The target is an esterase from Planctomycetota, and the sequence shown may be just one domain of the protein.

Target sequence: MFNRVRSFSFPSSNLGSDAPEDFCPSELPLELREAWESWQQSDLTPDNYARSVNESDWPVSIYVPERYEDGYAYPLITWFHSDANDEEQLESVMNAVSPQNYIGLALRGNHEMTTTGGYRWDPGATGLAHGRVSLQQLLHLTVCRLRRTVHIHSERIFLAGSGHGADTAMQMLSLQPDWFAGAVLLDPFCETSALPEALPTALQNKPVLMSLSGNCGLEVLGRSVRSVRRLRAAGAVVDVDFTELPVDPGSSEARRIDHWIMDRVAREALV

The site combines several kinds of surface. A polar loop runs from target S82 to D86 and leads into a helix carrying E88 and Q89. Target W79, S162 and L186 lie on strands, while T115, T116 and D187 lie in loops.

The binder is a nanobody of 113 residues, numbered sequentially along the chain instead of by an antibody scheme.

Starting design: DVQLVESGGGLVQPGGSLRLSCAASESFFILYAMAWYRQGPGEQRELVAVINIFGRTIYADSVKGRFTISRDNAKNMVYLLMSNLRPEDTAVYYCNRVSGSPWGQGTQVTVSS

Predicted starting complex, target first:
Amino acid sequence: MFNRVRSFSFPSSNLGSDAPEDFCPSELPLELREAWESWQQSDLTPDNYARSVNESDWPVSIYVPERYEDGYAYPLITWFHSDANDEEQLESVMNAVSPQNYIGLALRGNHEMTTTGGYRWDPGATGLAHGRVSLQQLLHLTVCRLRRTVHIHSERIFLAGSGHGADTAMQMLSLQPDWFAGAVLLDPFCETSALPEALPTALQNKPVLMSLSGNCGLEVLGRSVRSVRRLRAAGAVVDVDFTELPVDPGSSEARRIDHWIMDRVAREALV
Amino acid sequence: DVQLVESGGGLVQPGGSLRLSCAASESFFILYAMAWYRQGPGEQRELVAVINIFGRTIYADSVKGRFTISRDNAKNMVYLLMSNLRPEDTAVYYCNRVSGSPWGQGTQVTVSS
């Protein structure tokens, strides 16, 4: 069995099923099947947590390792897709980084790109579809709900993304530093909205990997340098990597991401 | 320094066909939706076709049914098969990831009798 990705929307308590029709729980490992069913009956979904969560119908993709171990608390990769894509990009990303080391989670971008198709992220993490719930709140609720069904280590939740998704991941880290173990930023645009003018001082020792194409334009490079300086001034430990000409997908670049994350996970485990 | 290399353009008669190629040097090519654009003399660059990472495609109305975009993720290549070409298809053709910069030099397509 290959690694499985499932997409579903969060249902309203008044509207029915918690899972998309094309999702089949019987394809999950037996241990996860009971957890999935428990997740479907979670009381976090509608009534007394936040009424506006029930009014949000937000597509989600979840990636579970092929050989899931129920006694192990996994690191989580929270993926923010690139422009003209959607939450289904998660499978390609997780397969490239590691099919075994992580649980993955991706939300759909909050802005539909009608000309190109697919979705993107609005600057400033606003404009949620159907929602009074911010992206930060939605992500938090989604992670909490997911943790009721699979074992995720609460101190090993990483943000990751590419392009404008990387900008969104960078913004999320700066807004909610206590929730995340670090961030992996692939080809960020580093637009002004990605980091607020005043950064919280609570980025002490937060690891950040920023990977830039060796041929990015001078404006992007300049903004990236400024963003690195600002993150470091706020206390983050920023590793900058320049990727060279194209190599096979799932090759040394993806392995570098896996090694970078697992290095951080291993260091924390020895404490 | 040029990280998108378009090729395959040329002079062709109306009704003819051409196959354009784009060698993309993007790291993590599998992360990006790719597109072909074109720019005619004195015109703005316009979207021609998009292909996402799963092979789903979108075409400008002016080329639907005549052009086919495809990609080869193993080779980091994007293709545009152009059939039944018309004089109004004359342009410099460019490829890029969606929202990407910088641009390559493009490849000239000229449709003339």

All structures and outcomes here are computed, with effects on binding estimated by scoring modelled interfaces, and none is measured. Each trial makes a substitution in the incumbent, the best design so far, and is compared with it.

What happens when binder CDR3 takes S to N at position 99? The serine packs against target D83 and forms a hydrogen bond with it.

Prediction: The variant is inferior by the score, and the starting design remains the incumbent. N99 still hydrogen bonds to D83, but the packing is gone. The longer amide probably fits less neatly beside the aspartate than the small hydroxyl does.

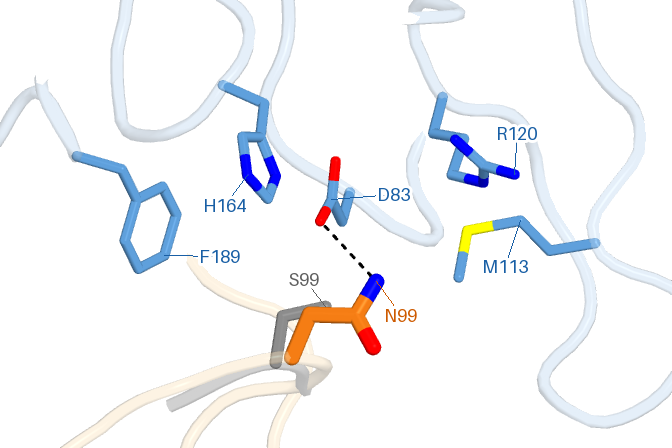
S to N at binder position 99, with the old side chain in gray, the new one in orange, and target residues including D83, H164 and F189 in blue. Each close-up shows one of several predicted models, with close polar atoms joined by dashes; some don't hold up in repeat predictions, and the text doesn't count them.

How does F to L at position 54, in CDR2, affect the design? The phenylalanine rests against E88 on the target helix.

Prediction: Predicted affinity increases, and L54 is carried forward. The leucine packs on the same glutamate, so the contacts do not explain the gain. A smaller, more flexible side chain may simply settle better against this polar helix.

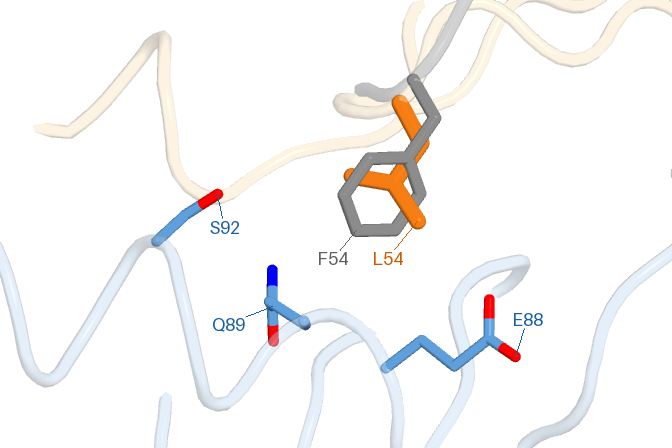
F to L at binder position 54, with target E88, Q89 and S92.

What follows from F to Y at position 28, in CDR1? In the incumbent, this ring packs against target L186, S211 and E253.

Prediction: The two designs are about level by the score, so F28 stays. The tyrosine keeps the L186 contact and hydrogen bonds to S211, but no longer packs on S211 or E253. The new bond may only repay the lost packing and the cost of taking a hydroxyl out of water.

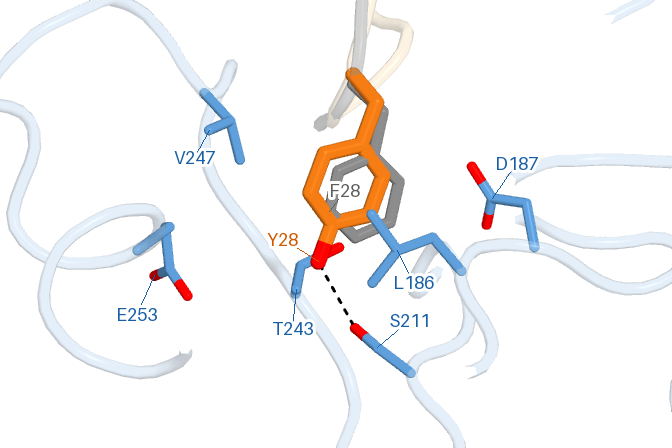
F to Y at binder position 28, with target L186, S211 and E253 among the residues drawn.

Now consider V to F at position 98, in CDR3, where the valine packs on target A84. What does an aromatic ring do here?

Prediction: The substitution is computed to be strongly unfavorable and is dropped. The variant has no reliable modelled pose, so its contacts cannot be read. A plausible explanation is that the ring needs more room than the space beside A84 offers.

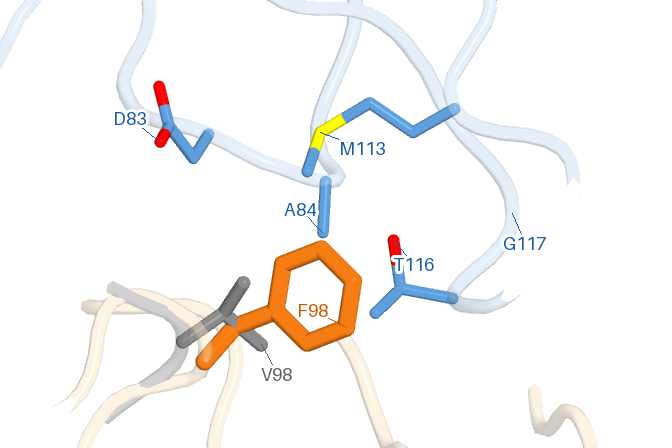
V to F at binder position 98, overlaid on the incumbent's pose, with target D83, A84 and T116 among the residues shown.

Binder N52, in CDR2, only grazes target A84 and N85. What is the effect of N to G at position 52?

Prediction: Predicted affinity decreases sharply, no convincing binding arrangement emerges, and N52 is kept. Such light contacts do not account for so large a loss. The asparagine may help shape CDR2, whereas glycine removes the side chain and frees the backbone. A residue can matter even when it makes little contact with the target.

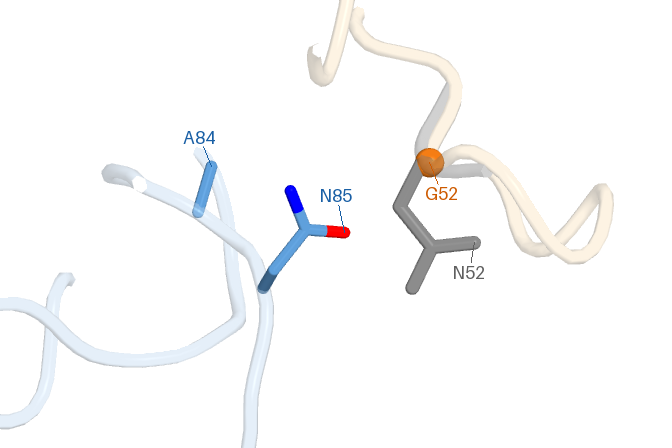
N to G at binder position 52, overlaid on the incumbent's pose beside target A84 and N85.

How does the design respond to V to L at position 50? This CDR2 valine packs against target T116.

Prediction: The variant is far inferior by the score and cannot be placed on the target with confidence, so V50 stays. Both residues are hydrophobic, which points to shape as the likely cause. Leucine is longer and branches farther from the backbone, and it may crowd T116 or neighboring binder residues.

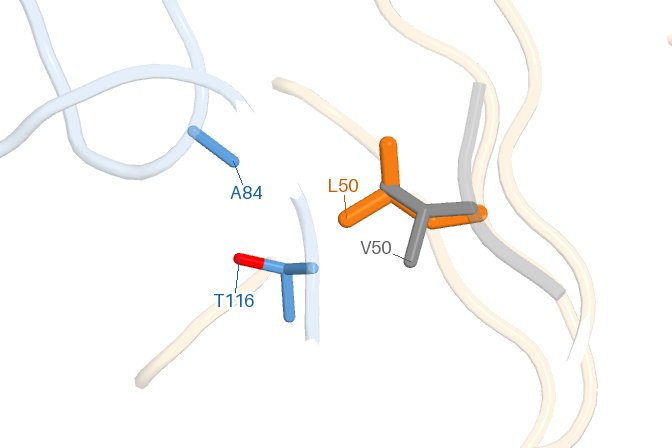
V to L at binder position 50, with target A84 and T116.

Binder L31, in CDR1, packs on target W79 and S162, while its backbone hydrogen bonds to target S82, N85 and Q89. What comes of L to N at position 31?

Prediction: The change is computed to be highly unfavorable, leaves the pose uncertain and is discarded. Asparagine is close to leucine in size and could in principle make the same backbone bonds. The likely problem is a polar amide giving up water to sit against the tryptophan, where a nonpolar surface is a better match.

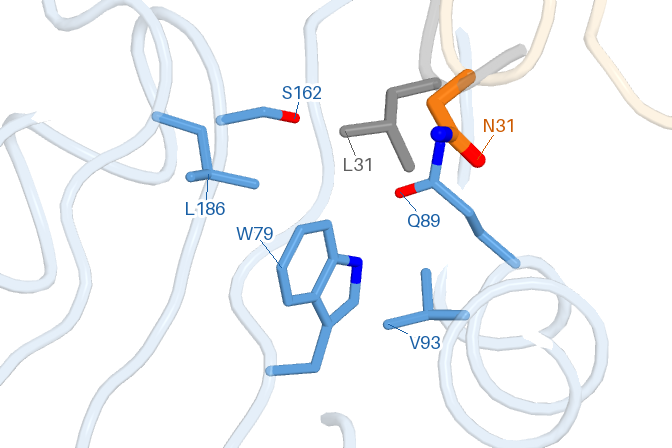
L to N at binder position 31, overlaid on the incumbent's pose, with target W79, Q89, V93, S162 and L186.

What does I to D at position 58 do? This CDR2 isoleucine lies against target T116 and G117.

Prediction: Predicted affinity decreases, and the incumbent keeps I58. The aspartate only brushes those two residues. Binder R56 also loses its salt bridges to target D86 and E88 and packs on G117 instead, while binder P102 gains contact with target N215. The added negative charge may draw the arginine away from its acidic partners, so the cost seems to reach beyond the substituted position.

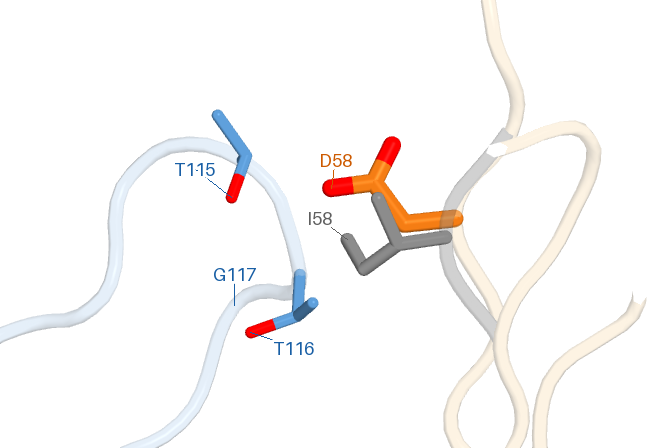
I to D at binder position 58, with target T115, T116 and G117.

How does L to Y at position 31 compare? The incumbent's leucine touches target W79 and S162, with backbone bonds to S82, N85 and Q89.

Prediction: Predicted affinity is essentially unchanged, and the leucine stays. Y31 preserves those interactions and also reaches target V93 and L186, while binder F28 gains packing on target L212 and S213. The ring apparently supplies the nonpolar surface that asparagine lacks, but its extra contacts may be offset by the cost of accommodating its bulk and hydroxyl.

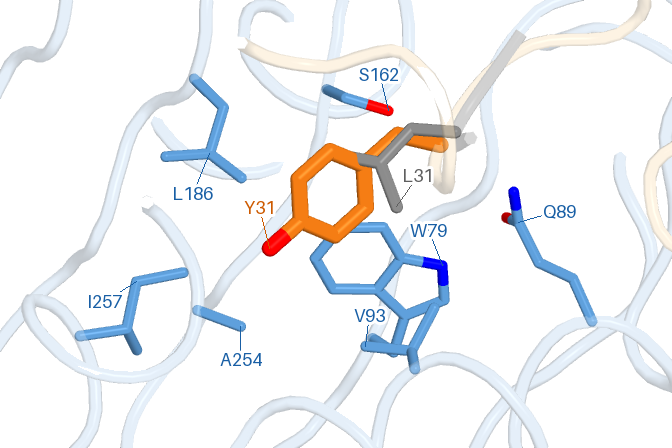
L to Y at binder position 31, with target W79, V93, S162 and L186 among the residues drawn.

And what of L to V at position 31, replacing the same leucine against target W79 and S162?

Prediction: This variant is superior by the score, and V31 joins L54 in the incumbent. Valine retains the packing and the backbone bonds to target S82, N85 and Q89. Elsewhere, binder R97 gains packing on target D187, and binder P102 on target N215. Taken together, the variants suggest that this position needs a nonpolar surface but gains nothing from bulk. Compact valine may let the surrounding loops seat more closely.

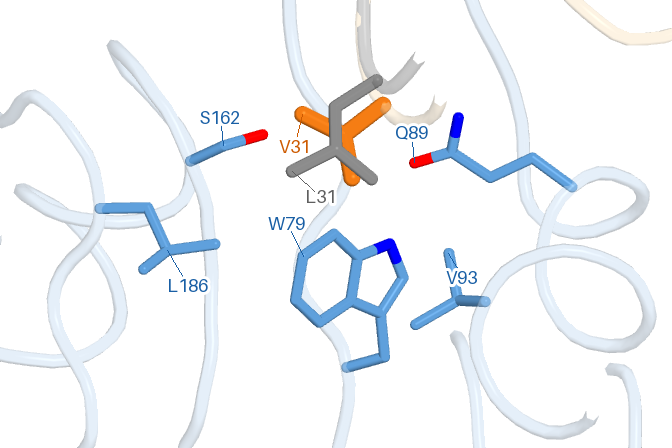
L to V at binder position 31, with target W79, Q89, V93, S162 and L186.

Binder Y32, in CDR1, packs on target S82, S162 and D187 and hydrogen bonds to D187. What results from Y to F at position 32?

Prediction: The substitution is computed to be roughly neutral, so Y32 remains. Phenylalanine keeps all the packing and loses the hydrogen bond. The ring therefore seems to do most of the work, perhaps because the hydroxyl's bond to D187 is worth little more than the bonds to water it replaces.

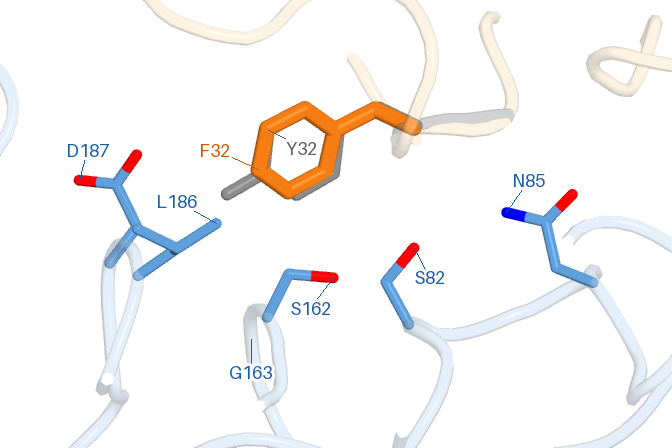
Y to F at binder position 32, with target S82, S162 and D187 among the residues shown.

What happens with A to K at position 33? This CDR1 alanine packs directly against target A84.

Prediction: Predicted affinity decreases steeply, the model finds no dependable pose, and A33 is retained. Although target D83 and D86 belong to the same loop, the immediate partner is a small nonpolar residue. A long, charged lysine probably has neither room nor adequate access to water there.

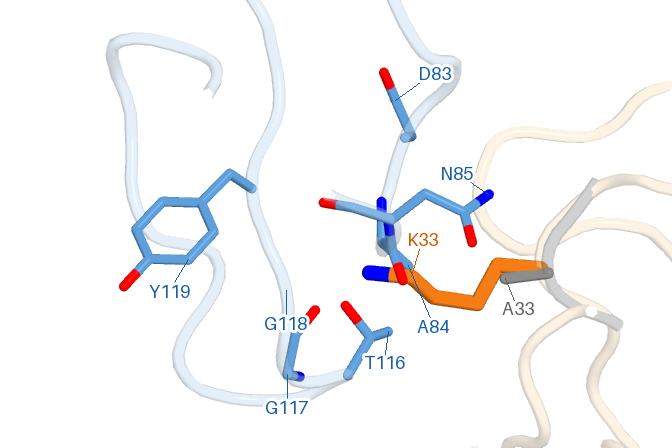
A to K at binder position 33, overlaid on the incumbent's pose, with target D83, A84, N85 and T116 among the residues drawn.

In the current incumbent, binder V98 packs on both target A84 and T116. How does V to A at position 98 fare?

Prediction: It is greatly inferior by the score, with no trustworthy pose, and the valine stays. Alanine probably leaves a gap where valine's methyl groups meet the target. Since phenylalanine is also strongly disfavored, the position appears to need a close match in size.

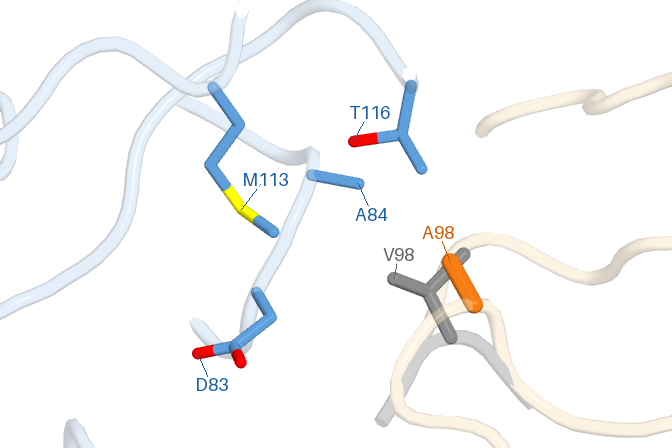
V to A at binder position 98, overlaid on the incumbent's pose, with target D83, A84, M113 and T116.

Binder I53, in CDR2, makes only glancing contact with target N85, Q89 and S92. What is the effect of I to S at position 53?

Prediction: The substitution is computed to be favorable, and S53 enters the incumbent. Its side chain hydrogen bonds to N85 and Q89, and its backbone also bonds to N85. Elsewhere, binder S25 gains a hydrogen bond to target N215. A small hydroxyl likely suits these amides better than a hydrophobic group that hardly packs against them.

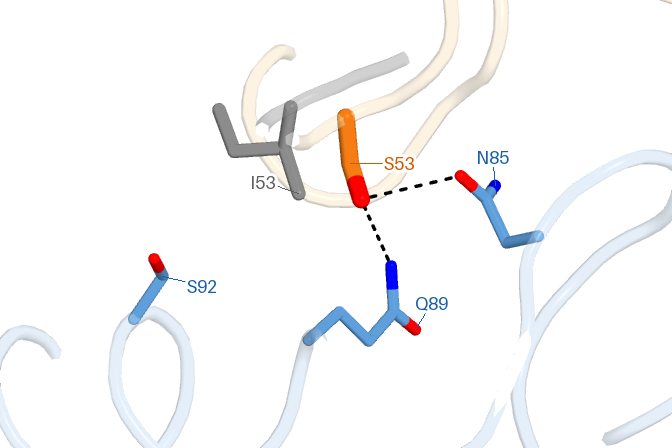
I to S at binder position 53, with target N85, Q89 and S92.

The best design overall carries F to L at position 54, L to V at position 31 and I to S at position 53. It is far superior to the starting design by the score, and its interface is predicted with confidence.

Final design: DVQLVESGGGLVQPGGSLRLSCAASESFFIVYAMAWYRQGPGEQRELVAVINSLGRTIYADSVKGRFTISRDNAKNMVYLLMSNLRPEDTAVYYCNRVSGSPWGQGTQVTVSS

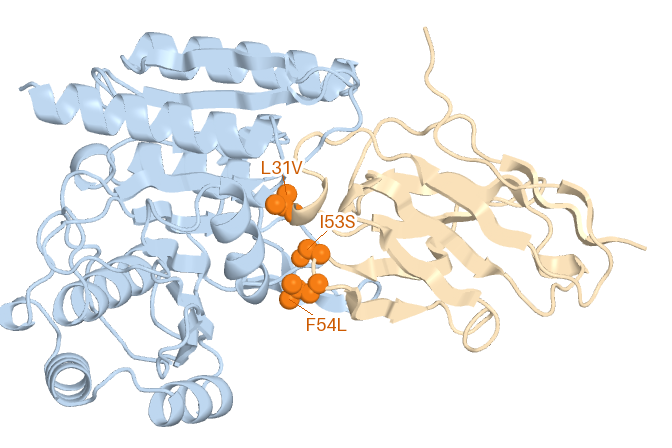
The whole final complex, with the target in pale blue, the binder in pale orange and the side chains that differ from the start as orange spheres.

So what does this target want from a binder? The predictions favor small, closely fitting nonpolar side chains around target A84 and T116, supplied by binder A33, V50 and V98. Against target W79 they favor compact V31, with its backbone bonded to target S82, N85 and Q89. Aromatic rings at binder positions 28 and 32 pack on target L186 and D187 respectively, and a hydroxyl makes little difference on either.

On the polar surfaces, the predictions favor binder S53 toward target N85 and Q89, binder S99 toward target D83, and binder L54 against target E88. They also favor keeping binder N52 and I58. Binder R56 forms salt bridges with target D86 and E88, and binder R97 with target D187, though neither arginine is tested directly.

The changes to avoid, as predicted, are the larger side chains tried at binder positions 33, 50, 98 and 99, trimming position 98 to alanine, a polar amide at 31, glycine at 52 and a negative charge at 58.